Designing a minibinder against a MerR-type helix-turn-helix protein

A phenylalanine stands on a helix at this binding site, in the company of a histidine, a tyrosine and an arginine. The target is an HTH merR-type domain-containing protein from Lactobacillales, possibly just one domain of it, and the binder is an 89-residue helical miniprotein. Every structure and every effect on binding described here is a computed prediction, not a measurement.

Target sequence: MMTVKEVSEKLEMSPHTVRFYCDSNLIPNIKRDKNNIRQFDEEAVAWLFVVKYLRDCGMSIEAIKEYIDLCLVGNSTIPKRLDIVKQQREVIEQQLNKMKICAEYLDDKLNLYQQAIDSNLDVEVTTFNQWEKVLTQQKHK

Starting binder: GKKTKLELVDELEAYLAKVSAELEKRAEELGIADSEEKAKADDDINDEVIAGVDPFDPLKYMAAMAEASEKLIVAYAEIKAKREAEKGQ

Predicted starting complex, target first:
Amino acid sequence: MMTVKEVSEKLEMSPHTVRFYCDSNLIPNIKRDKNNIRQFDEEAVAWLFVVKYLRDCGMSIEAIKEYIDLCLVGNSTIPKRLDIVKQQREVIEQQLNKMKICAEYLDDKLNLYQQAIDSNLDVEVTTFNQWEKVLTQQKHK
Amino acid sequence: GKKTKLELVDELEAYLAKVSAELEKRAEELGIADSEEKAKADDDINDEVIAGVDPFDPLKYMAAMAEASEKLIVAYAEIKAKREAEKGQ
Repeated sequence: MMTVKEVSEKLEMSPHTVRFYCDSNLIPNIKRDKNNIRQFDEEAVAWLFVVKYLRDCGMSIEAIKEYIDLCLVGNSTIPKRLDIVKQQREVIEQQLNKMKICAEYLDDKLNLYQQAIDSNLDVEVTTFNQWEKVLTQQKHK
Repeated sequence: GKKTKLELVDELEAYLAKVSAELEKRAEELGIADSEEKAKADDDINDEVIAGVDPFDPLKYMAAMAEASEKLIVAYAEIKAKREAEKGQ
């Protein structure tokens, strides 16, 4: 059994974020000792991991509650749970693709500036078309 | 200005992390951070102040947490004072 303090250190979450997830009814069967101190068994810690990772994946608290409630119903809800996860995976894939395009654009900028430094080129280029000319000259062999 | 509910939940989580850090720092300064009395106060005051607050309403939850944090600062001072009085017996 772990306290809020121990779980928050284990999961690298603030203690009051842990309490917020409990207050949101995301963690089934939270126990308390005789002093009213919250106690987390292994299953409760596993649910907190699920909540943490679904939040990191961009799911709203309300969507996570729906997902967990479906889990608690049993195997009959697996198709709906699959659909929820597929939808969120698609959202993450779109974000990943956008970030990948941004990274590729910055790689082109890095290559352009590095070529200018290595070749002692005058880089008073202020427009995209002038940078295209620099790139075309480097490819022209 | 108006924010989306998703933006407000992210803001709530950042606020909870900040308040938690301030409360833990205060408890460490008072020498009670690892005490059972602090752990009890944390859960008791959370239950008292958060009872009836909709956790899916980020603004109301933030306001309740601000109230709870004020009560916790007082409770921590009382825990230290009680421990000091018991040492003097």

Each trial changes the parent sequence, meaning the best binder so far, and is compared with it.

Trial 1 puts glutamine in place of Leu23, which rests against target His16, and histidine in place of Asp44, which hydrogen-bonds to target Asn36. The variant is predicted to bind much more weakly, and the parent stays. No reliable complex emerges, so the loss cannot be traced to either position.

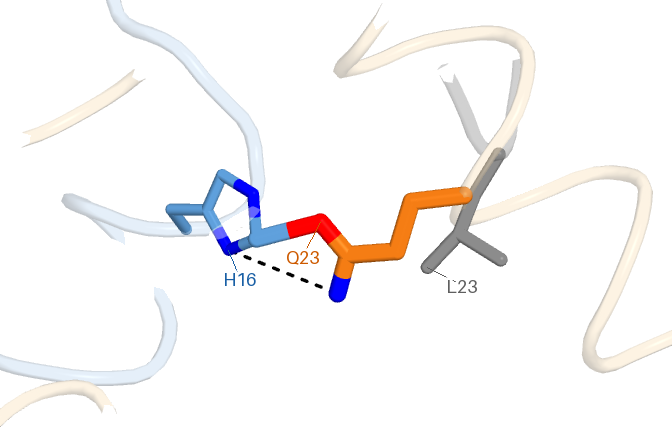
Glutamine in place of Leu23 near target His16, with the old side chain gray, the new one orange and the target blue. Throughout, dashed lines are the polar contacts of just the one model drawn; the text goes by what most predictions agree on, which may be fewer bonds.

Trial 2 has tyrosine in place of Leu6, which grazes target Arg55, and tryptophan in place of Glu24, which grazes target Lys5 and Pro15. Predicted binding is about the same, and neither change is kept. Tyr6 lies along target Gly58, Met59 and Ser60, and Trp24 meets target Lys5. Binder Leu23 and Met65 lose touch with target His16, perhaps offsetting the gains.

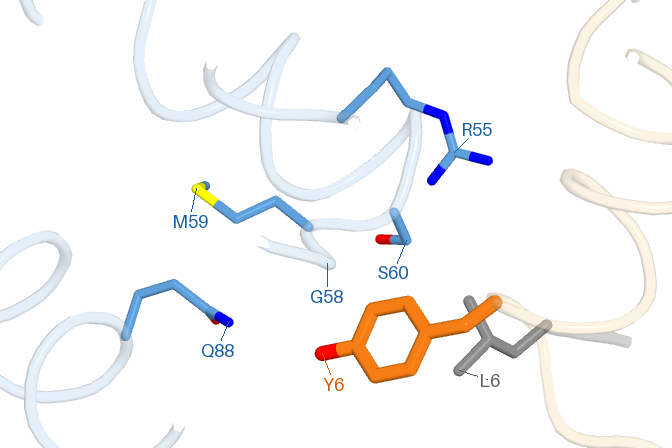
Tyrosine in place of Leu6, with target Arg55, Gly58, Met59 and Ser60.

Trial 3 tests glycine in place of Ala39, a residue of the binder's second helix that touches target Ile37. The calculation disfavors it, and it is dropped. The variant's position on the target is uncertain; glycine's flexibility may loosen this helix.

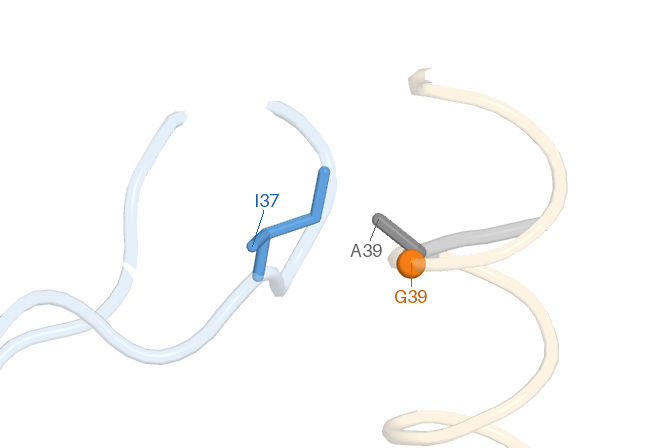
Glycine in place of Ala39, with target Ile37.

Trial 4 changes the first helix, with asparagine in place of Glu13 and glutamate in place of Leu16. Glu13 hydrogen-bonds to target Tyr21 and forms a salt bridge with target Arg55, while Leu16 covers target His16 and Phe20. The pair is strongly disfavored by the calculation and discarded. There is no dependable model, but losing a charge pair and pressing a carboxylate against an aromatic patch could both be costly.

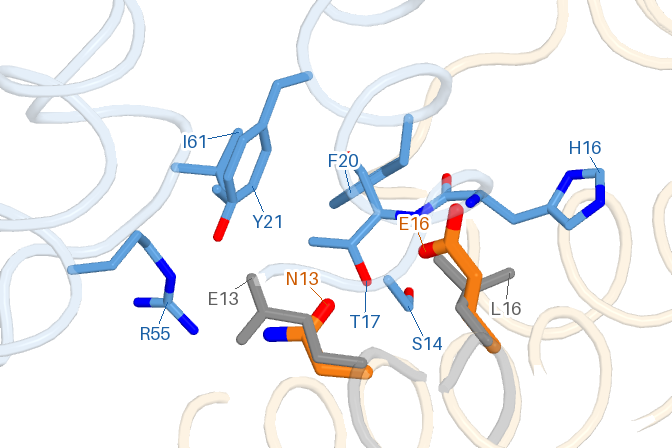
Glutamate in place of Leu16 and asparagine in place of Glu13, overlaid on the parent's pose, with target His16, Phe20, Tyr21 and Arg55.

Trial 5 combines arginine in place of Asp34, the loop residue paired with target Lys5, and proline in place of Ala39, beside target Ile37. Much weaker binding is predicted, so the parent stands. The variant finds no convincing placement. Arginine could repel the lysine and proline could distort the helix, but their shares are unknown.

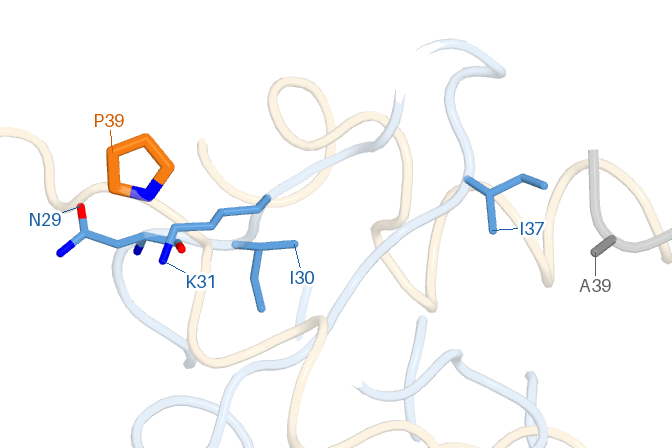
Proline in place of Ala39, overlaid on the parent's pose, with target Ile37 and Lys31.

Trial 6 puts lysine in place of Leu6, at the fringe of target Arg55. It is predicted to bind more tightly and becomes the parent sequence. Lys6 rests on target Gly58, and binder Val9 gains contact with target Phe20 and Ile61. A long chain with a water-friendly tip may suit this edge, though reaching Gly58 cannot be the whole explanation, since tyrosine does so too.

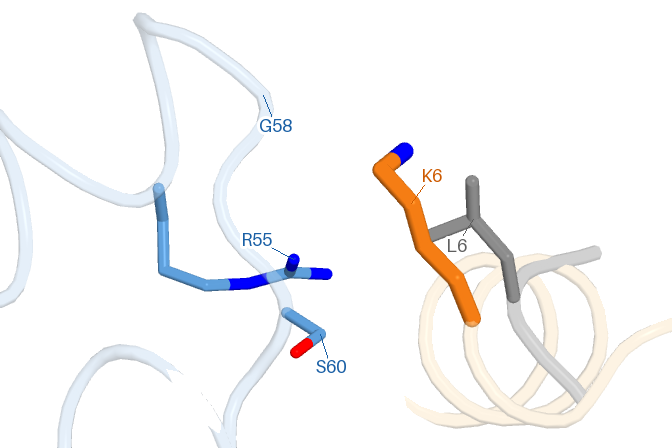
Lysine in place of Leu6, with target Arg55, Gly58 and Ser60.

Trial 7 makes a single change, asparagine in place of Glu13, which contacts target Phe20, Tyr21 and Arg55. The calculation strongly disfavors it, and Glu13 stays. No trustworthy complex forms. Shorter and neutral, asparagine probably cannot link the tyrosine and the arginine, and this alone could account for trial 4.

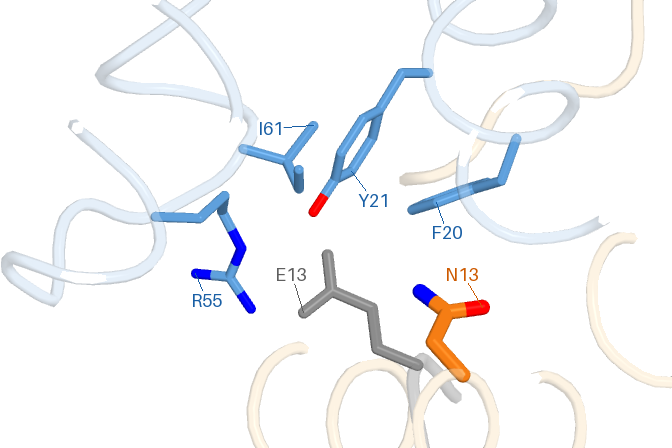
Asparagine in place of Glu13, overlaid on the parent's pose, with target Phe20, Tyr21 and Arg55.

Trial 8 uses glutamate in place of Asp43 and methionine in place of Ile50. Asp43 forms salt bridges with target Arg19 and Arg38, bonds to the Arg38 backbone and touches target Ile37; Ile50 leans on target Asp23. The calculation favors the pair, and both enter the parent sequence. Glu43 preserves the aspartate's interactions and also reaches target Asn36, while Met50 only brushes Asp23. This trial alone cannot say which change matters.

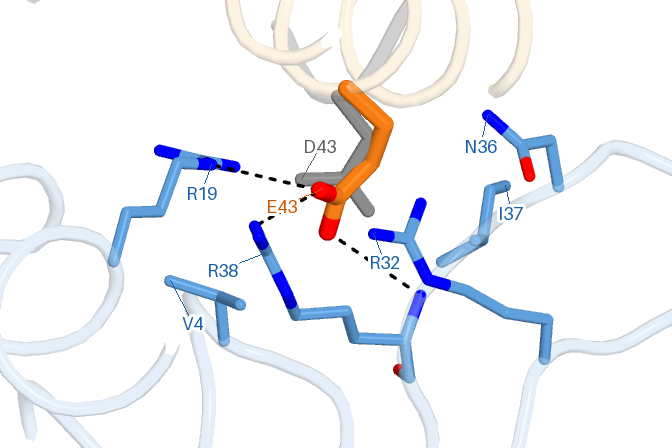
Glutamate in place of Asp43, with target Arg19, Asn36, Ile37 and Arg38.

Trial 9 has glycine in place of Lys6, next to target Gly58, and phenylalanine in place of Leu12, which sits on target Phe20. The variant is predicted to bind more weakly and is set aside. Gly6 makes no lasting contact. Phe12 still meets Phe20, but binder Leu16 leaves target His16. Either the missing side chain or the bulkier ring could be responsible.

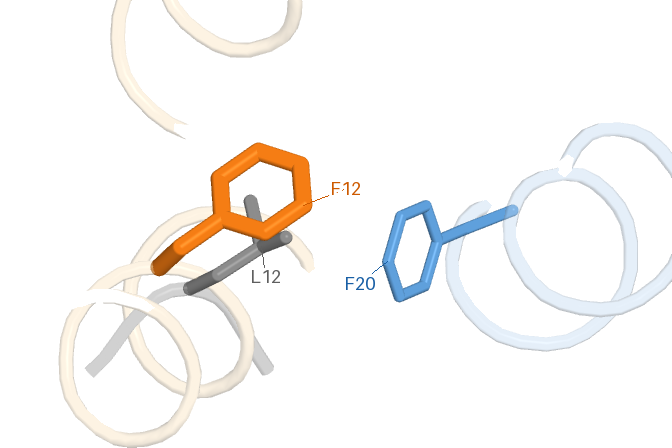
Phenylalanine in place of Leu12, with target Phe20.

Trial 10 puts threonine in place of Lys6, again at target Gly58, and tyrosine in place of Met65, which lies against target His16 from the third helix. Predicted binding is much weaker, and the parent is retained. Thr6 only skims the target. Tyr65 hydrogen-bonds to His16, while binder Ser20 loses its bond to that residue's backbone, so the larger ring may unsettle its neighbors.

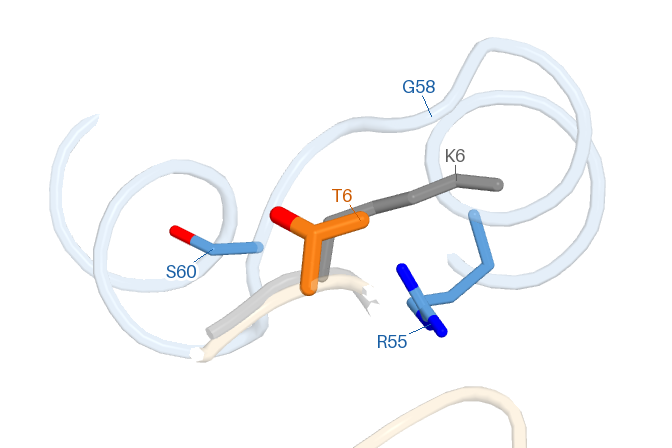
Threonine in place of Lys6, with target Arg55, Gly58 and Ser60.

Trial 11 pairs tryptophan in place of Asp47 with leucine in place of Met65. Asp47 makes a salt bridge with target Arg32 and a hydrogen bond with target Asn36, and Met65 touches target His16. The calculation strongly disfavors the variant, which is dropped. Its binding mode is unresolved. A bulky ring in a charged network is a plausible cause, though leucine may contribute.

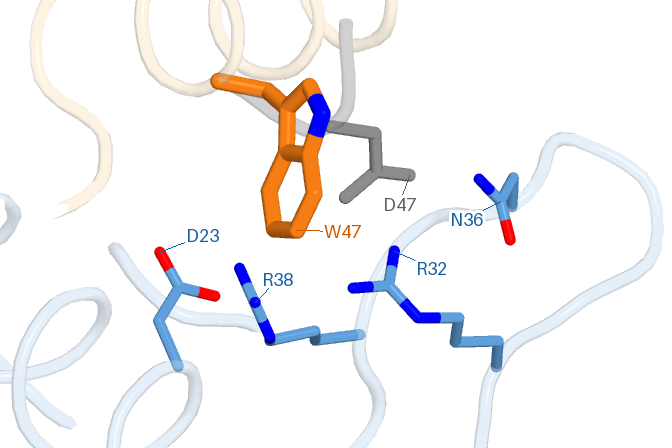
Tryptophan in place of Asp47, with target Arg32, Asn36 and Arg38.

Trial 12 puts aspartate back in place of Glu43, between target Arg19 and Arg38. Predicted binding is essentially unchanged, and the parent keeps Glu43. Asp43 holds the same salt bridges and backbone bond, so either acid seems to serve. That points to Met50 as the source of the gain in trial 8, although its faint contact does not explain why.

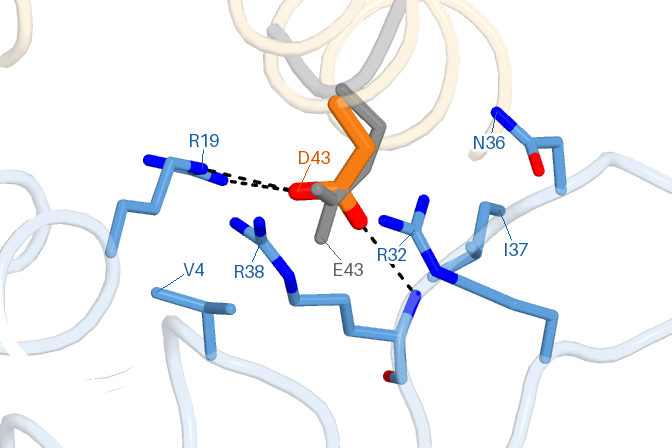
Aspartate in place of Glu43, with target Arg19, Ile37 and Arg38.

Trial 13 tests tyrosine in place of Lys6, by target Gly58, with leucine in place of Asn46, which touches target Arg19 and hydrogen-bonds to target Asp23. The variant is predicted to bind far more weakly and is not kept. Tyr6 covers target Gly58 and Ser60. Leu46 meets target His16 and Arg19 but cannot bond to Asp23, and binder Glu43 loses its hold on the target's Arg38 backbone. The lost hydrogen bonds are likely culprits, though giving up Lys6 may also count.

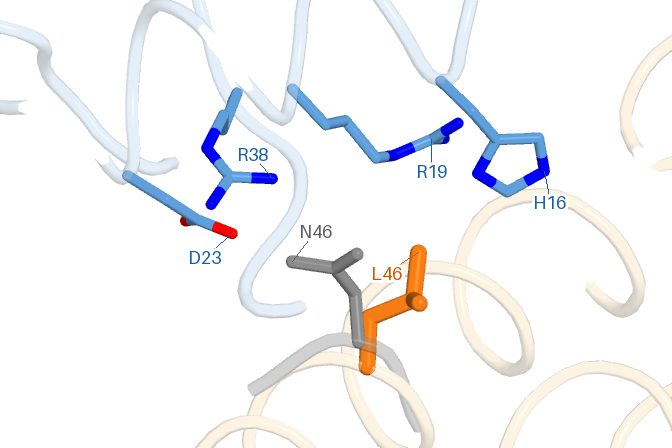
Leucine in place of Asn46, with target His16, Arg19, Asp23 and Arg38.

Trial 14 has glutamate in place of Tyr61, which lies against target Phe20 and hydrogen-bonds to target Asp23. It is disfavored by the calculation, so Tyr61 remains. Glu61 still touches Phe20 but loses Asp23, and binder Asp47 now sits close to that same target acid. Trading a hydrogen-bond donor for more negative charge probably suits this spot poorly.

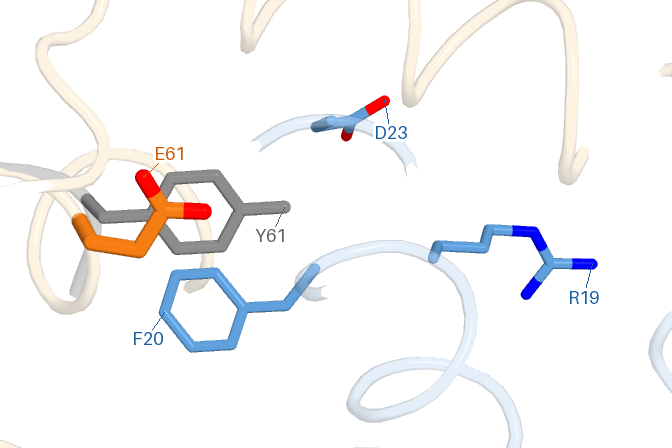
Glutamate in place of Tyr61, with target Arg19, Phe20 and Asp23.

Trial 15 puts aspartate in place of Val9, which contacts target Arg55 and Ile61. Tighter binding is predicted, and the change joins the parent sequence. Asp9 stays against Ile61 and hydrogen-bonds to its backbone, while binder Glu13 gains contact with target Thr17. The carboxylate likely satisfies an exposed backbone amide, which valine's side chain cannot do.

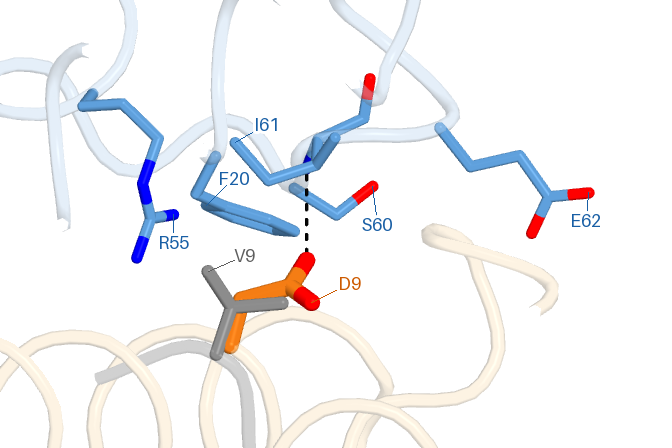
Aspartate in place of Val9, with target Arg55, Ser60, Ile61 and Glu62.

Trial 16 tries phenylalanine in place of Ala39, beside target Ile37. The calculation shows no clear preference, and Ala39 stays. Phe39 rests against target Lys5 instead. The Ile37 contact thus appears replaceable, consistent with glycine's cost arising in the helix itself.

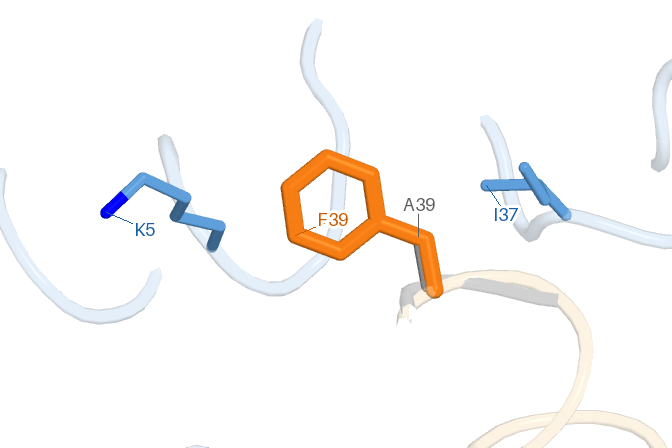
Phenylalanine in place of Ala39, with target Lys5 and Ile37.

Trial 17 puts glutamine in place of Glu13, which engages target Thr17, Tyr21 and Arg55. It is predicted to bind more weakly and is not adopted. Gln13 hydrogen-bonds to Arg55, but the salt bridge and the other contacts disappear. Since glutamine matches glutamate in length, the charge itself seems to matter.

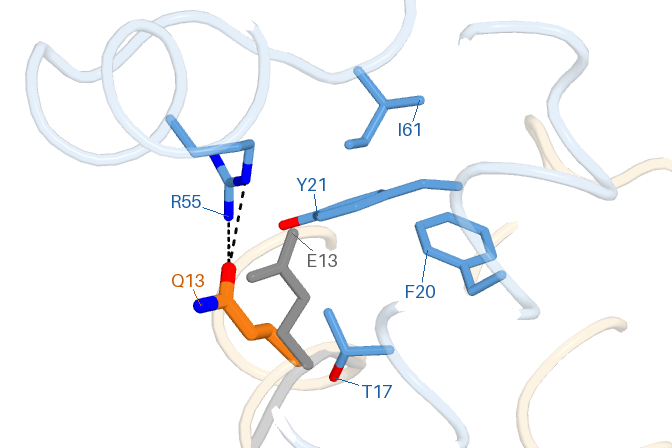
Glutamine in place of Glu13, with target Thr17, Tyr21 and Arg55.

The best design overall comes from trial 15 and carries Lys6, Asp9, Glu43 and Met50. It is predicted to bind much more tightly than the starting binder, with a confidently modelled interface.

Final binder: GKKTKKELDDELEAYLAKVSAELEKRAEELGIADSEEKAKADEDINDEVMAGVDPFDPLKYMAAMAEASEKLIVAYAEIKAKREAEKGQ

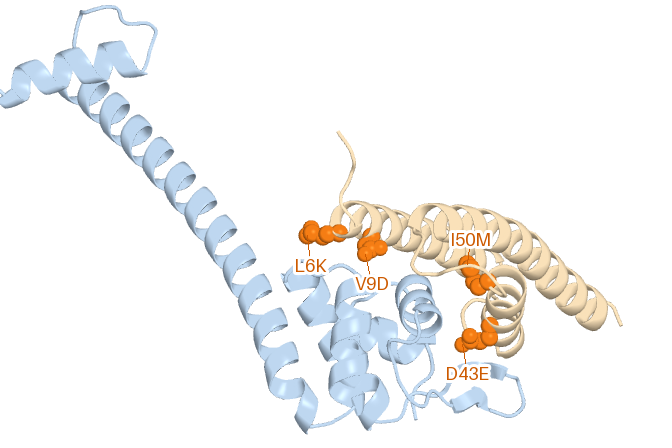
The final complex, with the target pale blue, the binder pale orange and the side chains that differ from the start as orange spheres.

The predictions favor a binder that meets this target with well-placed acids: glutamate at 13 for target Tyr21 and Arg55, aspartate at 9 for the backbone of target Ile61, and either acid at 43 for target Arg19 and Arg38. Binder Tyr61 suits target Phe20 and Asp23, lysine suits position 6, and methionine appears preferable at 50. With less certainty, because they are changed only in pairs, the predictions support keeping binder Asp34, Asp44, Asn46 and Asp47 in their polar interactions, and Leu12, Leu16 and Met65 over target His16 and Phe20. They argue against neutralizing Glu13, putting an acid at 61, placing glycine or probably proline at 39, and giving up polar interactions for hydrophobic bulk.